# Designing a minibinder against RecX

Target, the recombination regulator RecX from Betaproteobacteria (possibly a single domain): MSALRDKLLNLLARREYSRAELWQRLVRETTGEVEQQQLAALLDDYQARGWLSDRRFAQAWVNSHLRRHGSLRLRQDLAQRGVSREDIAEALAELPDELSRAREVWQRKFGQLPQDQKEYAKQMRFLASRGFAFDIAQQVLKPPRE

Starting binder, 90 residues: MSEKEEFEKLFDQILLEILQKLNKIKRLKGLSEEEQIEAYRFFKEIKEQMEKLLEKARSSEEVPEFLKEELEFMIEQVEDFIERFKRRRR

Predicted structure:
Amino acid sequence: MSALRDKLLNLLARREYSRAELWQRLVRETTGEVEQQQLAALLDDYQARGWLSDRRFAQAWVNSHLRRHGSLRLRQDLAQRGVSREDIAEALAELPDELSRAREVWQRKFGQLPQDQKEYAKQMRFLASRGFAFDIAQQVLKPPRE
Amino acid sequence: MSEKEEFEKLFDQILLEILQKLNKIKRLKGLSEEEQIEAYRFFKEIKEQMEKLLEKARSSEEVPEFLKEELEFMIEQVEDFIERFKRRRR
Repeated sequence: MSALRDKLLNLLARREYSRAELWQRLVRETTGEVEQQQLAALLDDYQARGWLSDRRFAQAWVNSHLRRHGSLRLRQDLAQRGVSREDIAEALAELPDELSRAREVWQRKFGQLPQDQKEYAKQMRFLASRGFAFDIAQQVLKPPRE
Repeated sequence: MSEKEEFEKLFDQILLEILQKLNKIKRLKGLSEEEQIEAYRFFKEIKEQMEKLLEKARSSEEVPEFLKEELEFMIEQVEDFIERFKRRRR
């Protein structure tokens, strides 16, 4: 337990983590169900003290990735890391305008509107894969005339 | 045409079909029961096409991992559409 506590403190001193991330990292170092229960209690204690916070983790994640990823990707990433729907929604509610962010991402990658259907599909695929909704990406891109 | 180029062409074709369907749905300003069933079936068929494309790509060394990851992410978005259009008749 003291080795796990020291490792936990070292991790949290470097950045925010979600509870689920810390669980996944530290549970591999436990032996048996009793030590796993002790780890869970340690994480509960750190949450109660405010030293571990899914809310802060979600905000830090969004701040680090908002210039590269749209809301759909950010939501998926946070959910995969065990953040609650409420904390995800709160972190995403503070995002700047989604269309403006999508335009910025598009400008850095392409900077020129597609001139044929092949390029339109390519640019749309890029924006969608970065987590921007199709309707947002369509507002950034103008389909070429048919 | 290389396997990478064929993958990209098929992926892009599927994407354009999705976009055309979504635009048509948007113009309808609400869906009848028949239109909702049709949309559900459309996205189910699209998901099957995407899964077959992904399976073929996983057996290929020419298709980069980032393209497979993009397709995987898109499949998840299509799954969300399927759930959105899934309804039970009362």

The site on RecX is mostly helical. One stretch presents Tyr120, Ala121, Met124, Arg125, Ala128 and Ser129, and a short loop leads on to Phe134 and Gln138. The target's Leu72, Arg73 and Gln76 lie alongside.

The binder meets this surface with helices 1 and 3. Its Leu15, Ile18, Leu19, Leu22, Met74 and Phe81 gather around the target's Phe134, while its Asp12 and Glu70 form salt bridges with the target's Arg125. All structures and binding outcomes here are computed predictions, not measurements. Each variant is compared with the working design, the best so far, which at first is the starting binder.

Variant 1. Phenylalanine 73 to tryptophan, in binder helix 3, leaves the prediction about level. The larger ring keeps the contacts with the target's Leu72, Arg73, Gln76, Ser129 and Gly131 and adds a hydrogen bond to the backbone of Ala128. The binder's Met74 loses touch with that same alanine, so gain and loss may cancel. The mutation is not kept.

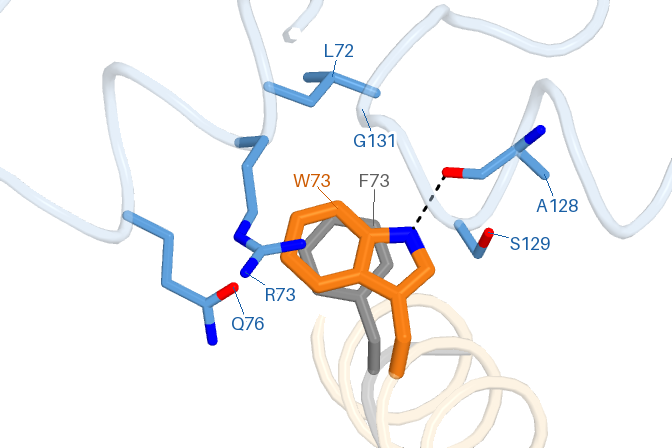
Phenylalanine 73 (old side chain, gray) to tryptophan (new, orange), with target Leu72, Arg73, Gln76, Ala128, Ser129 and Gly131 (blue). These views use one predicted model apiece and draw its polar contacts as dashes; the text counts only contacts that most of the models share.

Variant 2. With leucine 16 to phenylalanine, in helix 1, the modelled interface deteriorates. Leucine rests against the target's Tyr120 and Ala121, whereas phenylalanine only grazes Gln117. A rigid ring seems unable to settle where the branched side chain sits, and leucine stays.

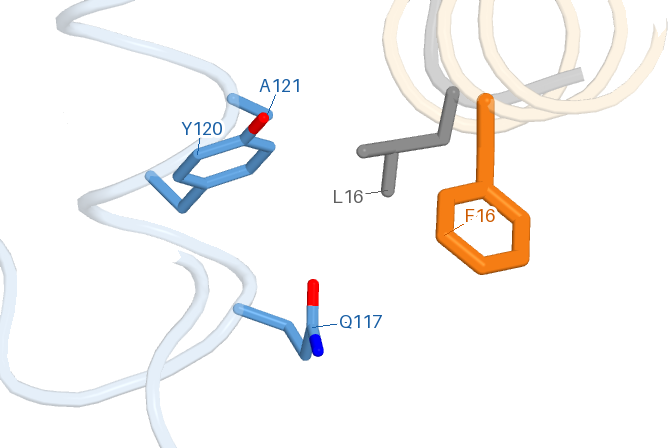
Leucine 16 to phenylalanine, with target Gln117, Tyr120 and Ala121.

Variant 3. Aspartate 12 to valine, in helix 1, comes out far behind in the prediction. Aspartate touches the target's Ala121 and pairs with the positive charge of Arg125, a pairing valine cannot make. The variant cannot be placed reliably on RecX, so blaming the missing salt bridge is an inference. Aspartate is retained.

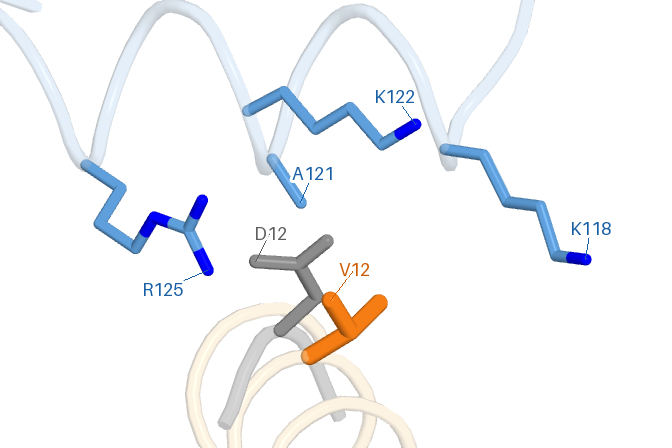
Aspartate 12 to valine, with target Lys118, Ala121, Lys122 and Arg125.

Variant 4. Changing leucine 67 to isoleucine, in helix 3, puts the variant behind in the prediction. Both side chains merely brush the target's Arg125, so the contacts offer no explanation. Isoleucine branches closer to the backbone and may suit the helix less well. Leucine remains.

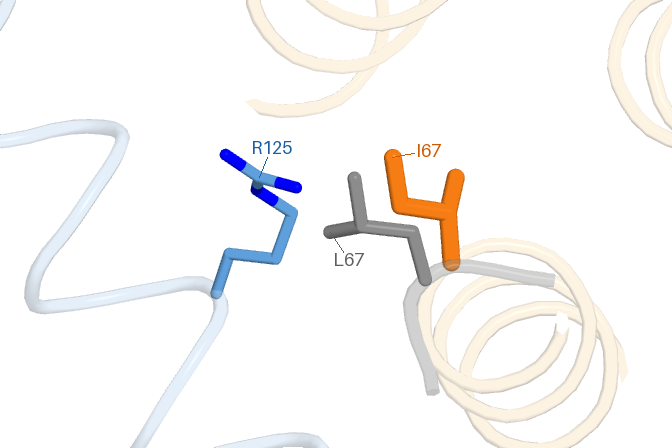
Leucine 67 to isoleucine, with target Arg125.

Variant 5. Arginine 87 to alanine, late in helix 3, makes no appreciable difference to the prediction. Neither residue has a lasting contact with the target, which probably explains why the long, charged side chain can be spared. The working design keeps arginine.

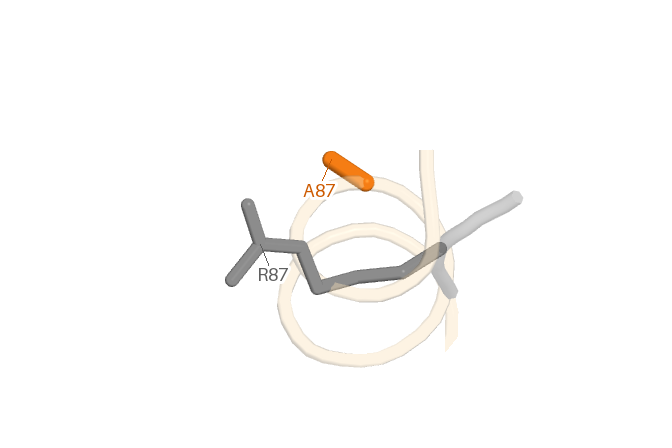
Arginine 87 to alanine, with the old binder overlaid on the new pose and no target residue near enough to draw.

Variant 6. The modelled interface holds steady with glutamate 76 to aspartate, in helix 3. The shorter acid keeps the hydrogen bond to the target's Gln76, suggesting that either length can reach this partner. The mutation is not adopted.

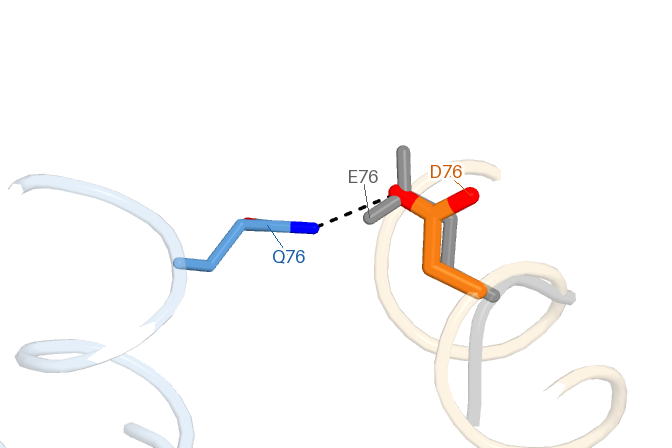
Glutamate 76 to aspartate, with target Gln76.

Variant 7. Leucine 16 to tryptophan comes out behind in the prediction. The ring lies against the target's Gln117 and Tyr120 but gives up Ala121. Next door, the binder's Leu15 gains Ala121 while losing the target's Arg125 and Phe134. Both aromatic replacements thus appear to disturb the local packing, and leucine is kept.

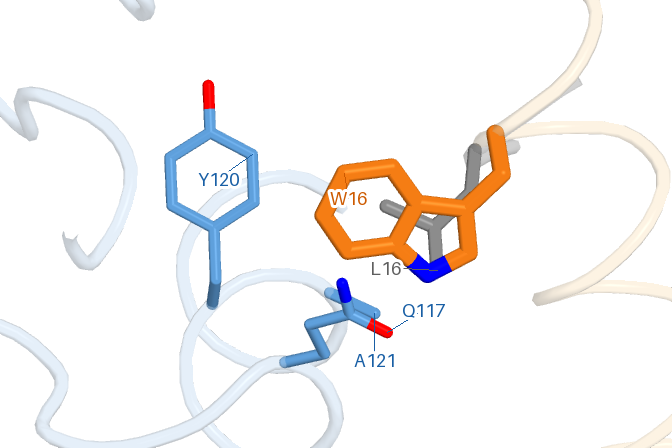
Leucine 16 to tryptophan, with target Gln117, Tyr120 and Ala121.

Variant 8. After glutamate 8 to aspartate, in helix 1, the modelled interface deteriorates. Glutamate scarcely meets the target's Arg125, while aspartate forms a salt bridge with it, so the contacts do not account for the result. That arginine already has acidic partners in the binder's Asp12 and Glu70, and another close by may crowd like charges. Glutamate stays.

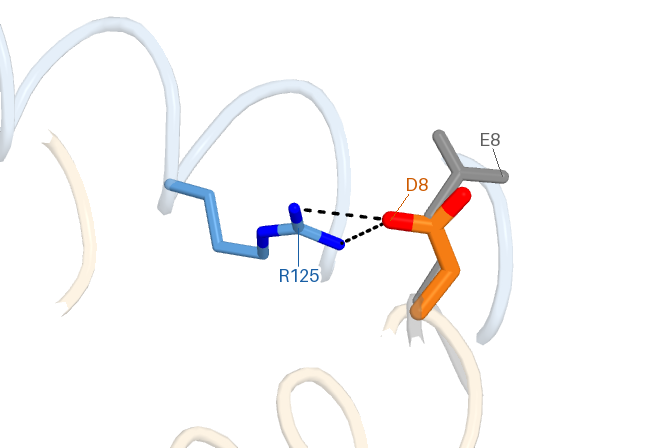
Glutamate 8 to aspartate, with target Arg125.

Variant 9. Glutamine 77 to glutamate, in helix 3, falls far behind in the prediction. Glutamine only skims the target's Leu72, whereas glutamate presses against Leu72 and Phe134. The likely cost is drawing a charge out of water and placing it among nonpolar side chains. The mutation is dropped.

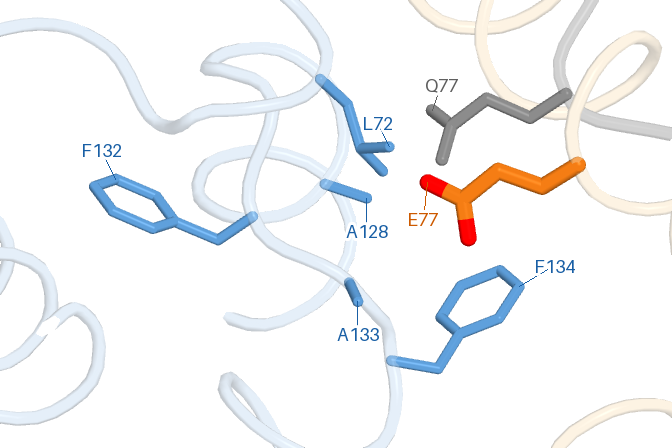
Glutamine 77 to glutamate, with target Leu72, Ala128, Phe132, Ala133 and Phe134.

Variant 10. With glutamine 77 to histidine, the modelled interface improves. Where glutamine hardly reaches the target, histidine nestles against its Leu72, Ala128 and Phe134 and hydrogen-bonds to the backbone of Ala128. A compact, usually neutral ring with polar nitrogens plausibly suits this mix of nonpolar surface and exposed backbone. The gain comes even though the binder's Leu16 loses the target's Tyr120 and Ala121. This variant becomes the working design.

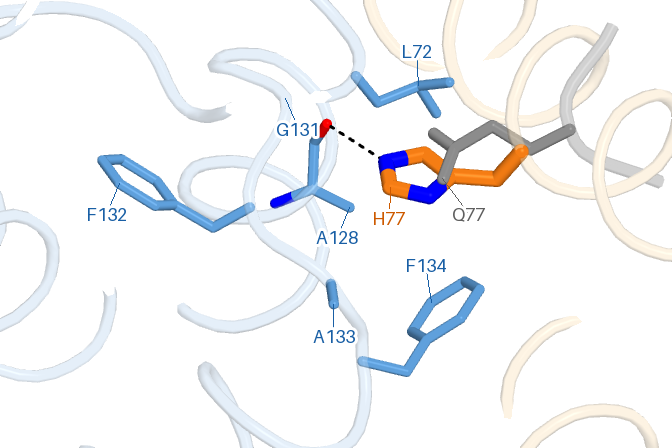
Glutamine 77 to histidine, with target Leu72, Ala128 and Gly131 through Phe134.

Variant 11. Leucine 15 to phenylalanine, in helix 1, makes the modelled interface deteriorate sharply. The ring keeps leucine's contacts with the target's Ala121, Met124 and Phe134 and adds Arg125. However, the binder's Asp12, Leu19 and Glu70 lose their packing against Ala121, Phe134 and Arg125, respectively. The extra bulk probably displaces its neighbors, and leucine is retained.

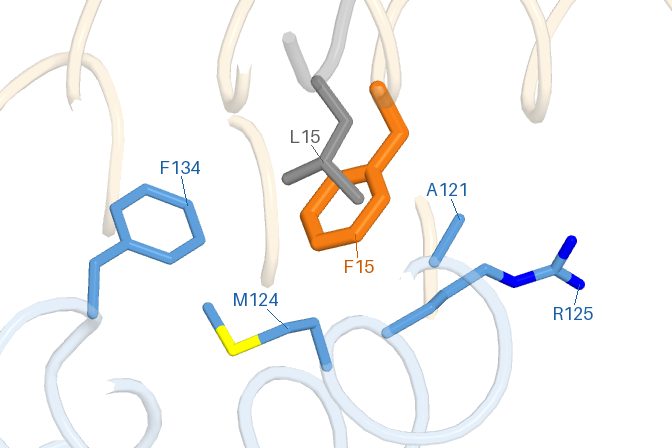
Leucine 15 to phenylalanine, with target Ala121, Met124, Arg125 and Phe134.

Variant 12. Methionine 74 to alanine, in helix 3, comes out behind in the prediction. Methionine reaches the target's Ala128 and Phe134, but alanine makes no consistent contact and presumably leaves a gap. A new hydrogen bond from the binder's His77 to the backbone of the target's Phe132 does not make up the difference. Methionine stays.

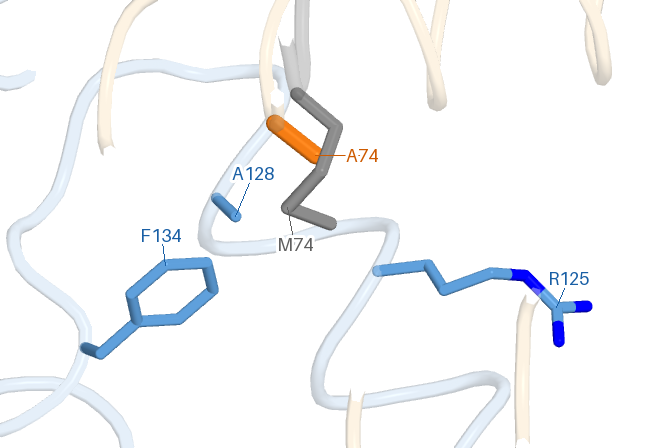
Methionine 74 to alanine, with target Arg125, Ala128 and Phe134.

Variant 13. For phenylalanine 11 to leucine, in helix 1, the prediction is essentially unchanged. Either residue lies against the target's Arg125, so a nonpolar side chain seems sufficient here without an aromatic ring. The working design keeps phenylalanine.

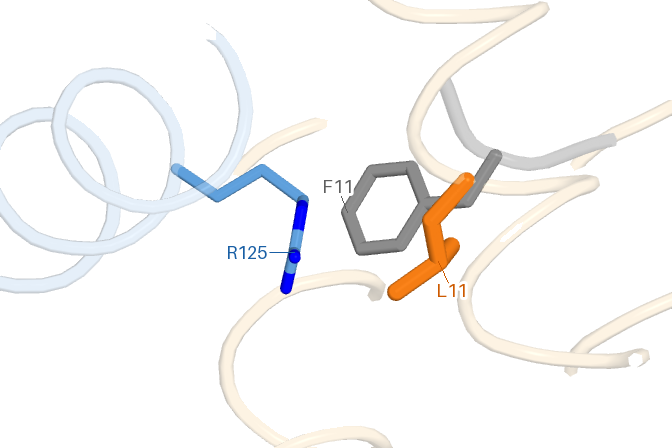
Phenylalanine 11 to leucine, with target Arg125.

Variant 14. Mutating glutamate 70 to methionine, in helix 3, leaves the variant far behind in the prediction. Glutamate sits against the target's Arg125 and Ser129 and forms a salt bridge with the arginine. With methionine, no dependable binding arrangement emerges. Since methionine has similar reach, the missing charge is the likely cause. Glutamate remains.

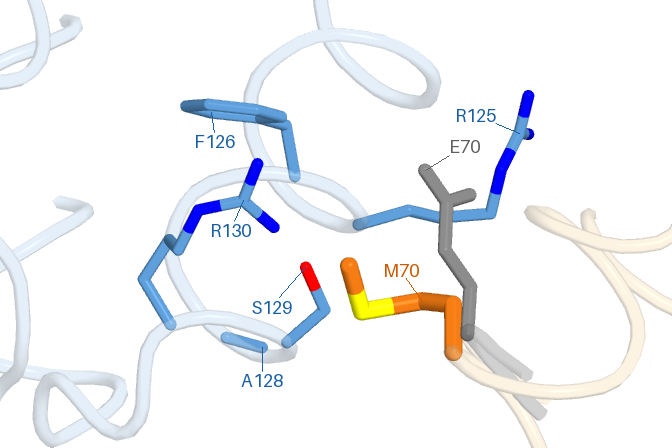
Glutamate 70 to methionine, overlaid on the earlier design's pose, with target Arg125, Phe126, Ala128, Ser129 and Arg130.

Variant 15. Phenylalanine 81 to tyrosine, in helix 3, comes out about even in the prediction. Both rings meet the target's Phe134, and the added hydroxyl appears tolerated without finding a hydrogen-bond partner on RecX. The mutation is not carried forward.

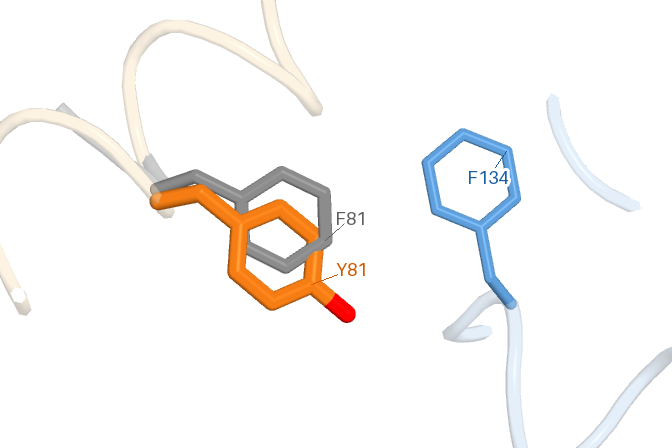
Phenylalanine 81 to tyrosine, with target Phe134.

Variant 16. With histidine 77 to tyrosine, the modelled interface deteriorates. Tyrosine still touches the target's Leu72 and Phe134, but it loses Ala128 and hydrogen-bonds to the backbone of Phe134 instead. The longer side chain may be unable to sit snugly beside Ala128, so a polar ring alone seems insufficient. Histidine is kept.

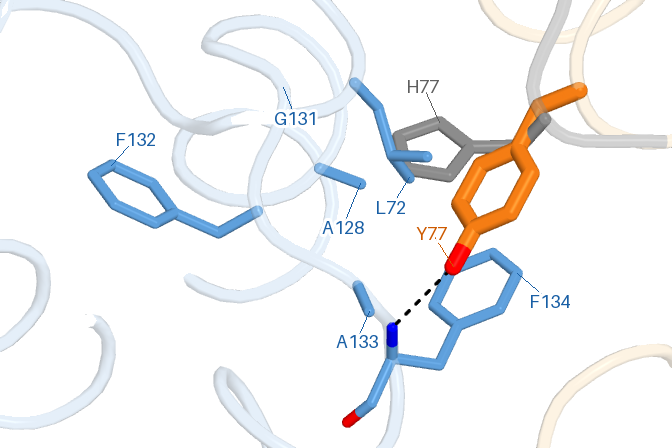
Histidine 77 to tyrosine, with target Leu72, Ala128 and Gly131 through Phe134.

Variant 17. Glutamate 70 to histidine ends up far behind in the prediction. As with methionine, the binder's placement is too uncertain for contacts to be read. A mostly uncharged ring presumably cannot replace the salt bridge to the target's Arg125, and the mutation is discarded.

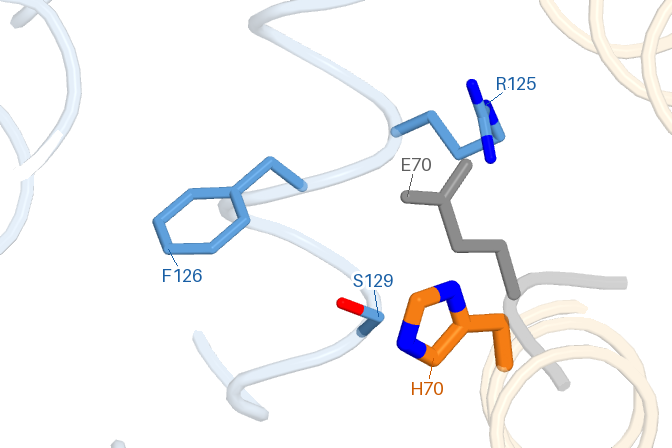
Glutamate 70 to histidine, with target Arg125, Phe126 and Ser129.

Variant 18. Phenylalanine 73 to tryptophan, now alongside the binder's His77, comes out ahead in the prediction. Tryptophan keeps the target's Arg73, Gln76 and Ser129 but gives up Leu72 and Gly131, so the contacts do not explain the gain. The same mutation is neutral in variant 1, which differs only in having glutamine at 77. Histidine, one helical turn away, may change how the larger ring settles. This variant becomes the working design.

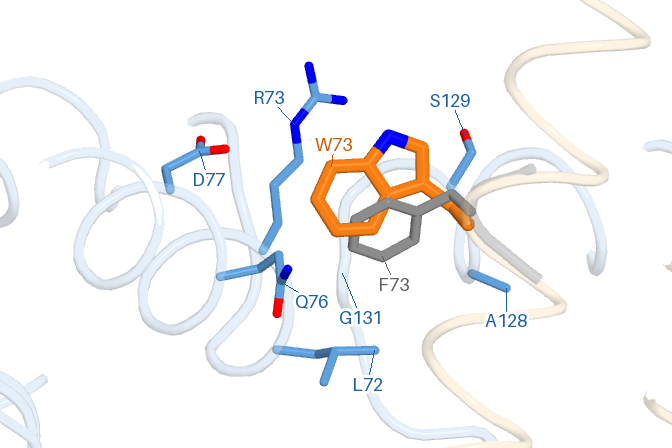
Phenylalanine 73 to tryptophan, with target Leu72, Arg73, Gln76, Asp77, Ala128, Ser129 and Gly131.

Variant 19. On changing glutamate 70 to aspartate, the modelled interface deteriorates. Aspartate stays against the target's Ser129 and hydrogen-bonds to it, but loses both the packing and the salt bridge with Arg125. The setback is smaller than with methionine or histidine, suggesting that charge helps and that glutamate's reach matters too. Glutamate stays.

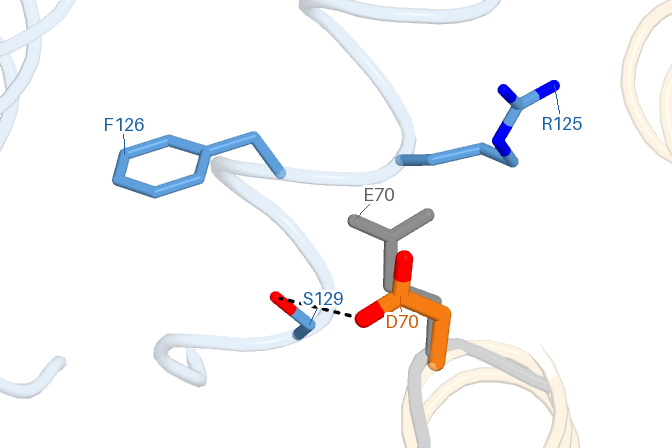
Glutamate 70 to aspartate, with target Arg125, Phe126 and Ser129.

The best design overall is variant 18, which combines glutamine 77 to histidine with phenylalanine 73 to tryptophan. It comes out far ahead of the starting binder in the prediction, and its interface is modelled with confidence.

Final binder: MSEKEEFEKLFDQILLEILQKLNKIKRLKGLSEEEQIEAYRFFKEIKEQMEKLLEKARSSEEVPEFLKEELEWMIEHVEDFIERFKRRRR

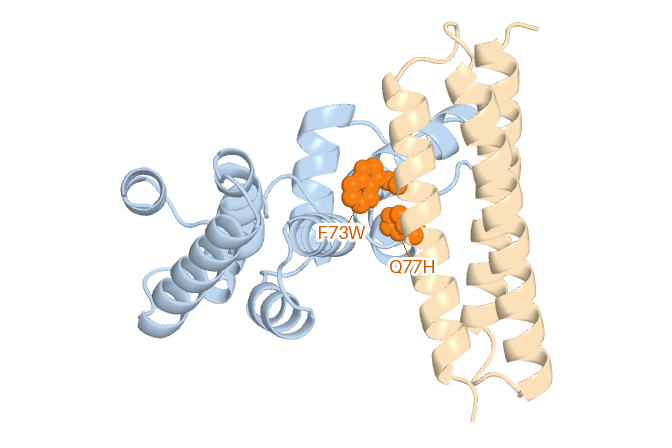
The final complex, with RecX pale blue, the binder pale orange, and the mutated side chains Trp73 and His77 as orange spheres.

Against this target, the predictions favor two acids on the binder, Asp12 and Glu70, paired with the target's Arg125. They also favor a nonpolar cluster, with the binder's Leu15 and Leu19 against the target's Met124, and the binder's Ile18, Leu19, Leu22, Met74 and Phe81 around the target's Phe134. Of these, positions 18, 19 and 22 are untested. At binder position 77 the preference is for histidine, a small ring that both packs and hydrogen-bonds to the target backbone at Ala128. With it in place, tryptophan is preferred at 73, against the target's Arg73, Gln76 and Ser129.

In the binder, the predictions tolerate leucine at 11, aspartate at 76, tyrosine at 81 and alanine at 87. They argue most strongly against removing the charge at 12 or 70, placing an acid at 77, or enlarging 15 to phenylalanine. They also disfavor shorter acids at 8 and 70, aromatic rings at 16, isoleucine at 67, alanine at 74 and tyrosine at 77.